# A nanobody against the ribonuclease VapC

The target is the ribonuclease VapC from an Acidobacteriota bacterium.

Target sequence: MRTCLVDTGPFVSYLDREDTTHVDVADFLNNFKGRLTTTGAVIGEVMYFISELPYGPVSFAEFLIASQTHIVPLTASREVLSAAELMHRYRDTPMDFADATLVLLSEQTGTTEILTLDRRGFSTYRTAKGKAFSLVLR

Starting nanobody, numbered sequentially along the chain: EVQLVESGGGLVQPGGSLRLSCAASGYNFRLFAFGWYRQAPGKGREFVAAISPVGRTEYADSVKGRFTISRDNSKNTVYLQMNSLRAEDTAVYYCAAAYYFGSEPAYWGQGTQVTVSS

Structure prediction before any mutation:
């Protein structure tokens, strides 16, 4: 079964029809036949950005339920340390915490396909084994 | 693209019942919110009912208690059960799909006529 990581940007874009990338993101999600996966940090970030949208938080929660998106918490103190070490390594990019948790999730699952709007960041990041991410949006 | 095809309309006496169906084609039916709208001759299109991807519902005040929206994700179909029909329910009924509950519809069906008359 095909698995795809999902970053904050695509979730926010999907919930805002006025966003310039909405159509591309919606098209991908409507045709994707695999499992979506993401992290607790991404969820928190999305909720922050969409809190002002009409029905934003509820619509996001309903999307997560309906799509059966797998959410990995990554909240143990040792996982926070691992994410912080990635943020330090990529401090010149820079890498934020949510990005770091997606790299950790990739390392845990072996998944390198990612839906993201941050092409510069995810073109730069590598897993511990040196694998590059495969960005599904062009 | 999502394509929506309504069926089940017809002529019915006041107090009667009809069940409308909306067959949706397209992948990931389960991610869409759906709604029913209606348009009487010479009037604007008005909201009737909506159902979210997880089954939460909302109804126009004029139909509460008489109409029930439902969905069957295994059949990619949305239903509108209309009971206790009145003459003022006469309209073309449209199925609509939205990317999420509460947003403007992105896709519309062609409509099915419901006529309530003696």
């Amino acid at each position: 079964m095909r698995t795809c990581l999902v970053d904050t940007g695509p979730f926010v874009s999907y919930l805002d029809r006025e966003d310039t990338t909405h159509v591309d993101v919606a098209d991908f999600l409507n045709n994707f036949k695999g499992r979506l996966t993401t992290t607790g940090a991404v969820i928190g970030e999305v909720m922050y950005f969409i809190s002002e949208l009409p029905y934003g938080p509820v619509s996001f929660a309903e999307f997560l339920i309906a799509s059966q998106t797998h959410i990995v918490p990554l909240t143990a103190s040792r996982e926070v340390l691992s994410a912080a070490e990635l943020m330090h390594r990529y401090r010149d990019t820079p890498m934020d915490f949510a990005d770091a948790t997606l790299v950790l999730l990739s390392e845990q699952t072996g998944t390198t396909e990612i839906l993201t709007l941050d092409r510069r960041g995810f073109s730069t990041y590598r897993t511990a084994k040196g694998k590059a991410f495969s960005l599904v949006l062009r | 693209e999502v394509q929506l095809v309504e069926s089940g309309g017809g002529l019915v006496q006041p107090g009667g019942s009809l069940r409308l169906s909306c067959a949706a084609s397209g992948y990931n039916f389960r991610l869409f919110a759906f709604g029913w709208y209606r348009q009487a001759p010479g009037k604007g299109r008005e909201f009737v009912a909506a159902i979210s991807p997880v089954g939460r519902t909302e109804y126009a005040d004029s139909v509460k208690g008489r109409f029930t929206i439902s969905r069957d994700n295994s059949k990619n179909t949305v239903y509108l059960q209309m009971n206790s029909l009145r003459a003022e329910d006469t309209a073309v009924y449209y199925c609509a799909a939205a990317y999420y509950f509460g947003s403007e519809p992105a896709y519309w069906g062609q409509g099915t006529q419901v006529t309530v008359s003696s």

All structures and binding changes here come from a computational model judging predicted interfaces, and none is measured.

## Around the target's Glu62 and Arg17

Following P53M, the nanobody is predicted to bind about as tightly as the starting design, which remains the reference. Pro53, in CDR2, only grazes the target's Glu62 and Ala66. The longer methionine rests against Glu62 and Phe63, but this extra contact brings no evident gain.

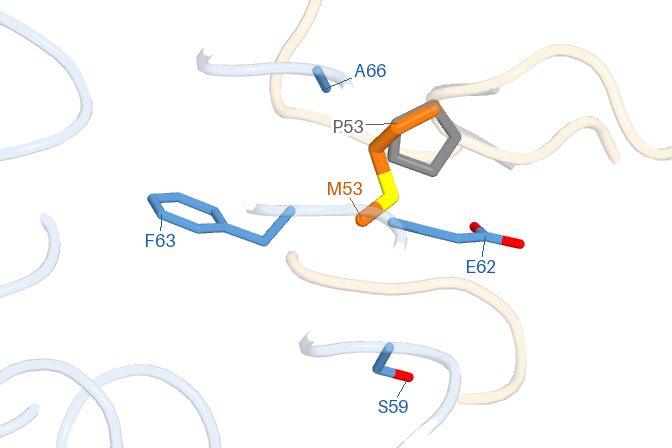
P53M beside the target's Ser59, Glu62, Phe63 and Ala66, with the old side chain gray, the new one orange and target residues blue. Each close-up shows one of several predicted models, with close polar atoms joined by dashes; only those that persist from model to model count as bonds in the text.

The second trial pairs P105T with A106L, and these seem to leave predicted affinity where it was, so neither is kept. Both CDR3 positions merely brush the target's Arg17, before and after. They probably lie too near the rim for these side chains to matter.

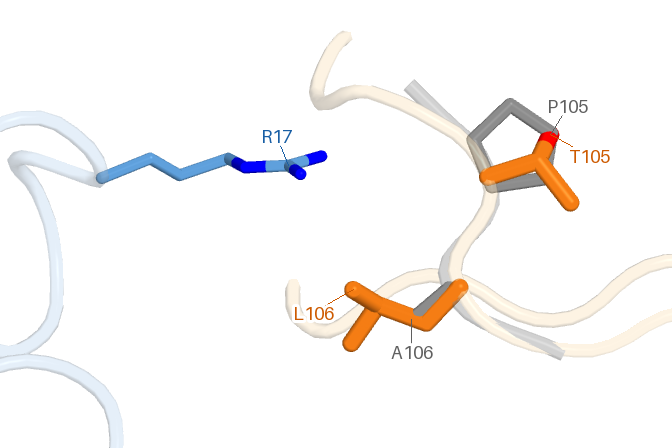
P105T and A106L near the target's Arg17.

Under P105D, computed affinity hardly moves, and the proline stays. An aspartate could in principle pair with the target's positively charged Arg17, but this one makes only the same glancing contact, with no salt bridge.

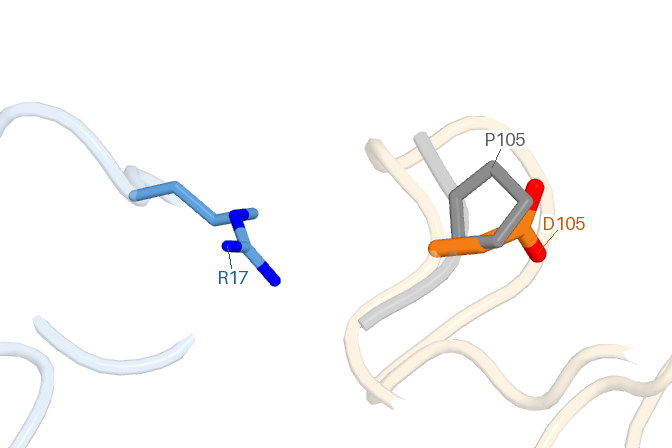
P105D near the target's Arg17.

Modelled with the target, the F101Q variant looks no different as a binder and is set aside. Phe101, in CDR3, hydrogen-bonds through its backbone to the target's Ser59. Glutamine only skims that serine, and the binder's Leu31 loses touch with the target's Phe63. The contacts do not explain why these losses cost so little.

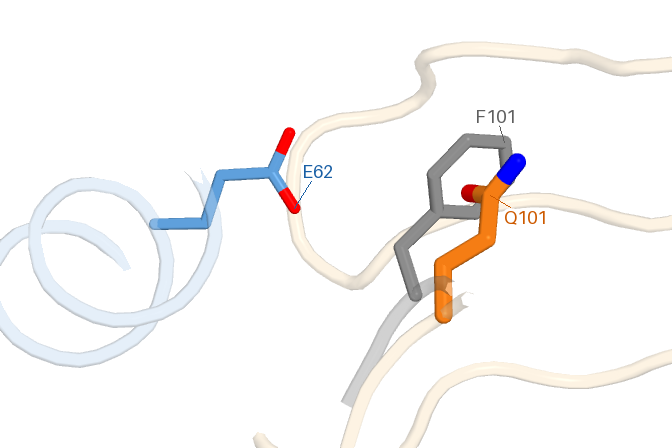
F101Q with the target's Glu62.

Predicted binding with E104Q holds, leaving the reference unchanged. This CDR3 residue hydrogen-bonds to the target's Arg17 through its backbone. Glutamine keeps that bond and also leans against the arginine, which suggests that a negative charge is not essential here.

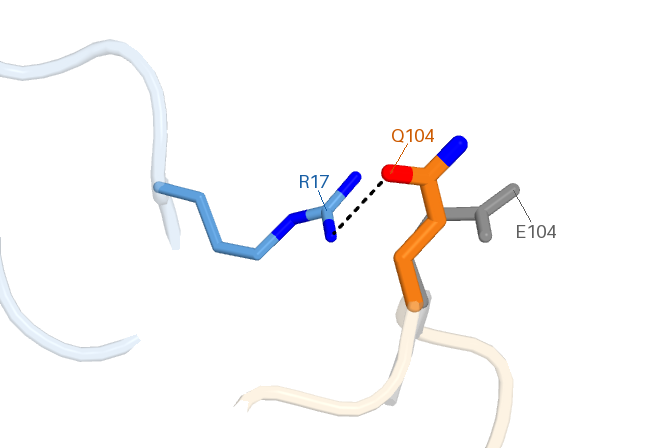
E104Q next to the target's Arg17.

## The target's helices and the loop after Leu15

Together, R30S and Y99R are a predicted setback, and both are dropped. In the reference, CDR1's Arg30 hydrogen-bonds to the backbone of the target's Ala66. CDR3's Tyr99 lies against the target's Tyr14, His22 and Ala26, and its backbone bonds to Tyr14. The variant cannot be placed reliably on the target, and this trial cannot divide the blame between the changes.

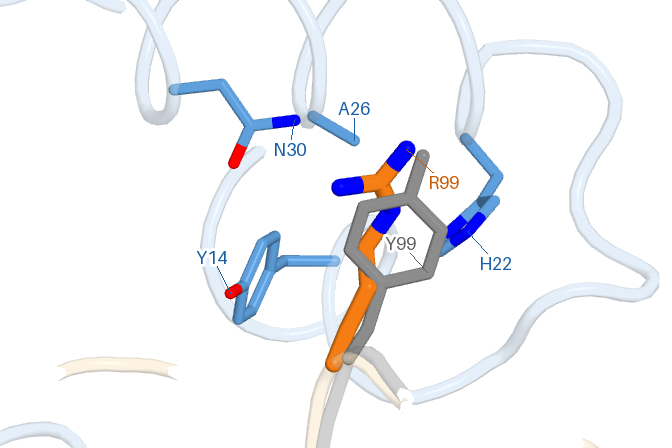
Y99R with the target's Tyr14, His22, Ala26 and Asn30.

Following L31I, the nanobody is expected to bind much as the reference does, and leucine stays. Either side chain at this CDR1 position nestles against the target's Phe63, Ala66 and Ser67, and with isoleucine the binder's Arg30 also rests on Ala66. This largely nonpolar patch appears to accept either shape.

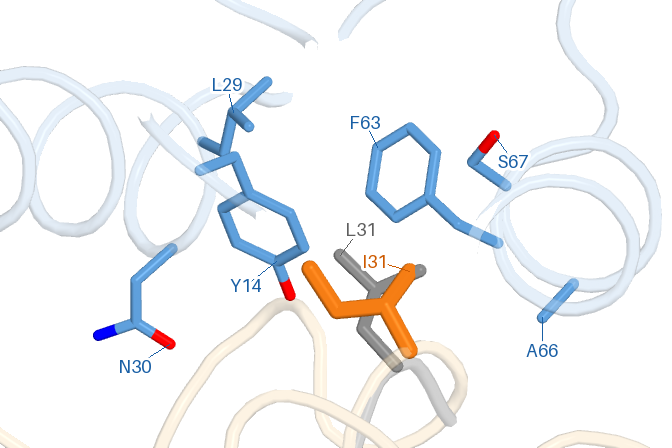
L31I among the target's Tyr14, Leu29, Asn30, Phe63, Ala66 and Ser67.

It would seem that S52T leaves modelled affinity about level, so it is not adopted. Ser52, in CDR2, hydrogen-bonds to the target's Glu62. Threonine keeps the bond and adds close contact with that glutamate, while the binder's Phe101 now touches the target's Tyr55. The hydroxyl common to serine and threonine is probably what counts.

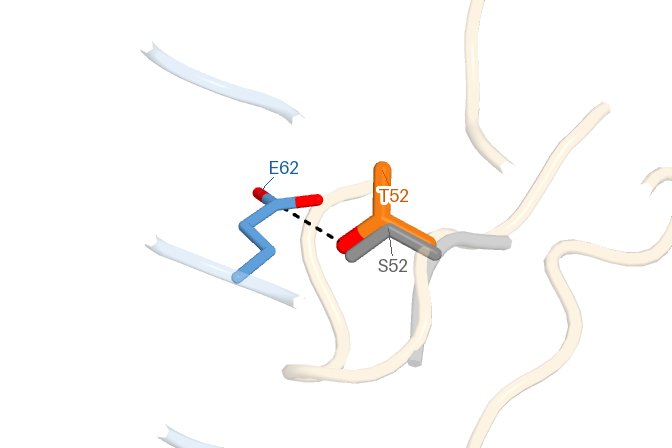
S52T beside the target's Glu62.

Under Y100K, predicted affinity moves downward, and the change is discarded. Tyr100, in CDR3, sits against the target's Leu15 and Ser59 and hydrogen-bonds to the backbone of Leu15. The lysine variant has no dependable modelled position. A flexible, charged chain may be a poor substitute for a flat ring here.

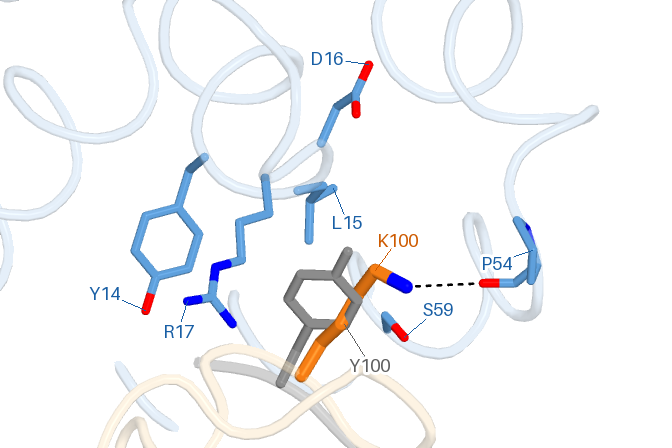
Y100K with the target's Tyr14, Leu15, Asp16, Arg17, Pro54 and Ser59.

The Y99K variant is modelled as a far weaker binder, so tyrosine stays. With the ring that covered the target's Tyr14, His22 and Ala26 gone, the complex again becomes uncertain. This time position 99 changes alone. Since arginine here was also part of a weaker design, the site likely favors an aromatic surface over a long, positive side chain.

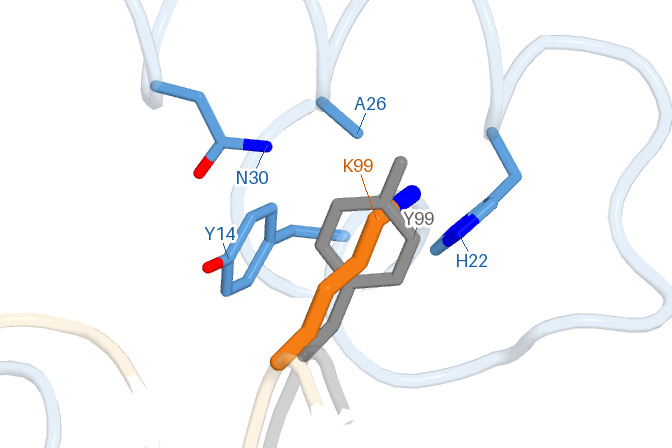
Y99K with the target's Tyr14, His22, Ala26 and Asn30.

Computed binding with F32T worsens, and the reference stands. The binder's Phe32, in CDR1, rests against the target's Asn30, while the threonine variant yields no trustworthy arrangement. The small polar residue may leave a gap, or the ring may help shape the binder's loops, but the contacts cannot settle which.

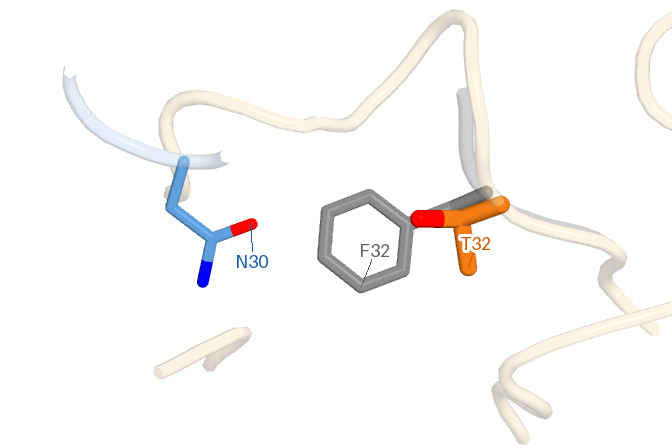
F32T near the target's Asn30.

Y100H comes out as a neutral change in the prediction and is not carried forward. Histidine gives up tyrosine's bond to the backbone of the target's Leu15, but still lies against Leu15 and Ser59 and forms a hydrogen bond to Ser59. Set beside the lysine result, this suggests that a ring with a polar group suits position 100.

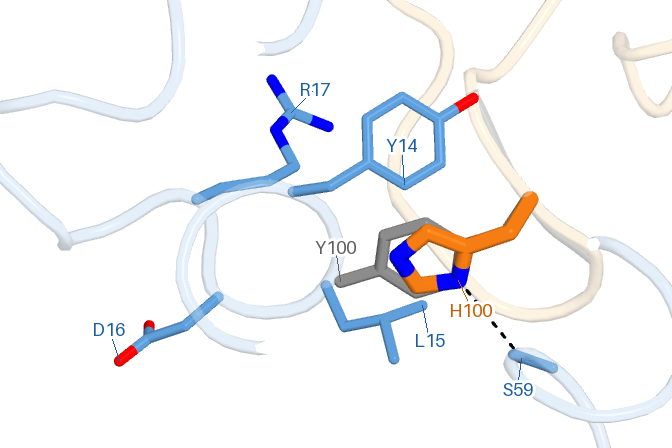
Y100H with the target's Tyr14, Leu15, Asp16, Arg17 and Ser59.

## Near the target's Asn30, Tyr55 and Arg17

Following N28L and F101Y together, the nanobody is predicted to bind more tightly, and this design becomes the reference. In CDR1, Asn28 hydrogen-bonds to the backbone of the target's Leu29 and Asn30. Leucine cannot make those bonds but stays in contact with Asn30.

In CDR3, Tyr101 keeps the backbone bond to the target's Ser59 and gains contact with Tyr55 and Val58. The neighboring Tyr100 also gains contact with the target's Tyr14 and a bond to the backbone of Arg17. A snugger CDR3 is a plausible explanation, but neither change is tested alone, so the credit belongs to the pair.

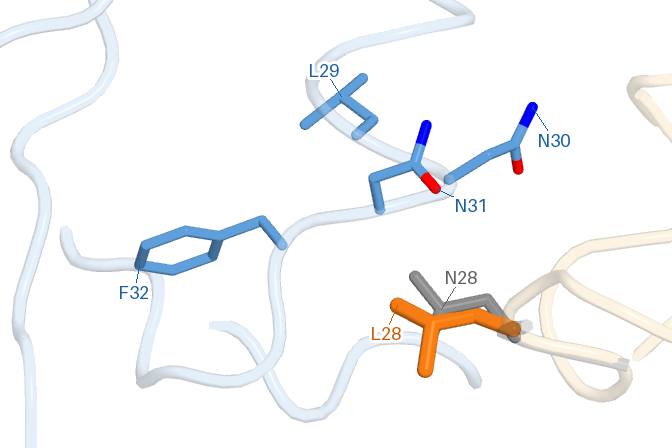
N28L with the target's Leu29, Asn30, Asn31 and Phe32.

Added to this reference, E104D seems to leave predicted affinity higher, and it is carried forward. Aspartate makes the same backbone hydrogen bond to the target's Arg17 as glutamate, so the contacts do not explain the gain. Since losing the charge with glutamine was neutral in the earlier design, the shorter side chain may be what helps.

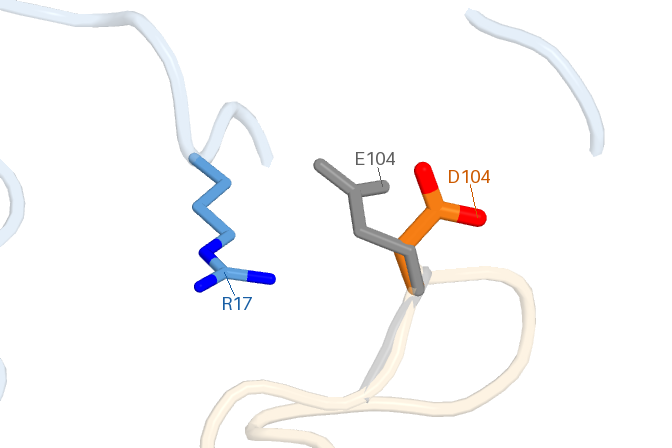
E104D next to the target's Arg17.

Under Y27N, computed affinity moves upward, and the variant becomes the reference. Tyr27, in CDR1, spreads across the target's Asn30, Asn31 and Lys33, with its backbone bonded to Asn30. Asparagine lets go of Asn31 and Lys33, keeps the Asn30 contacts and adds a hydrogen bond to that residue's backbone. A well-placed polar group seems to be worth more here than a broad ring.

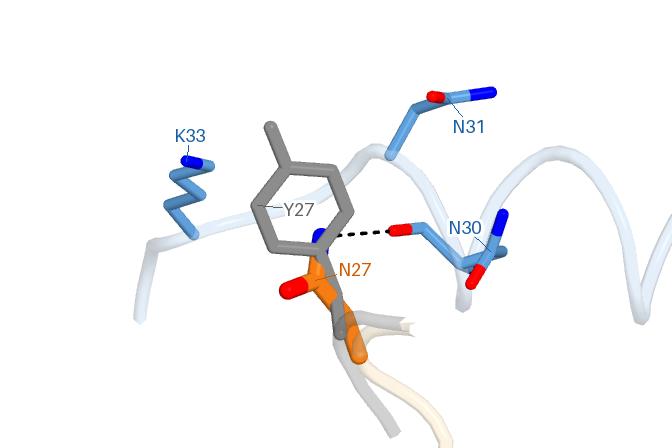
Y27N with the target's Asn30, Asn31 and Lys33.

## The whole interface

The best design carries Y27N, N28L, F101Y and E104D. It is predicted to bind far better than the starting nanobody, and its interface is modelled with confidence.

Final sequence: EVQLVESGGGLVQPGGSLRLSCAASGNLFRLFAFGWYRQAPGKGREFVAAISPVGRTEYADSVKGRFTISRDNSKNTVYLQMNSLRAEDTAVYYCAAAYYYGSDPAYWGQGTQVTVSS

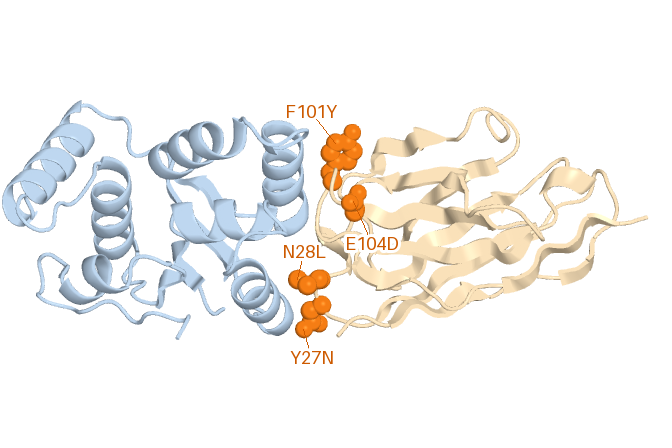
The final complex, with the target pale blue, the binder pale orange and side chains that differ from the start as orange spheres.

## What this target wants from a binder

The predictions favor an aromatic stretch in CDR3. Tyr99 covers the target's Tyr14, His22 and Ala26. Position 100 suits a ring that can hydrogen-bond, tyrosine or histidine, beside the target's Leu15. Tyr101, introduced along with Leu28, lies across the target's Tyr55, Val58, Ser59 and Glu62. The binder's Asp104 and Pro105 hold the target's Arg17 through their backbones, with aspartate preferred to glutamate at 104.

In CDR2, the target's Glu62 is met by a small hydroxyl side chain at 52, nonpolar contact from Val54 and a salt bridge from Arg56, though the last two are never varied. In CDR1, the predictions favor asparagine at 27 and accommodate leucine at 28, both beside the target's Asn30, with leucine or isoleucine at 31 against the target's Phe63 and Ala66.

They argue against long, positive side chains at binder positions 99 and 100, and against shrinking Phe32 to threonine, even though that ring makes no clear target contact in the final model. Extra contact alone, as with the binder's Met53 or Thr52, is not enough to improve predicted binding.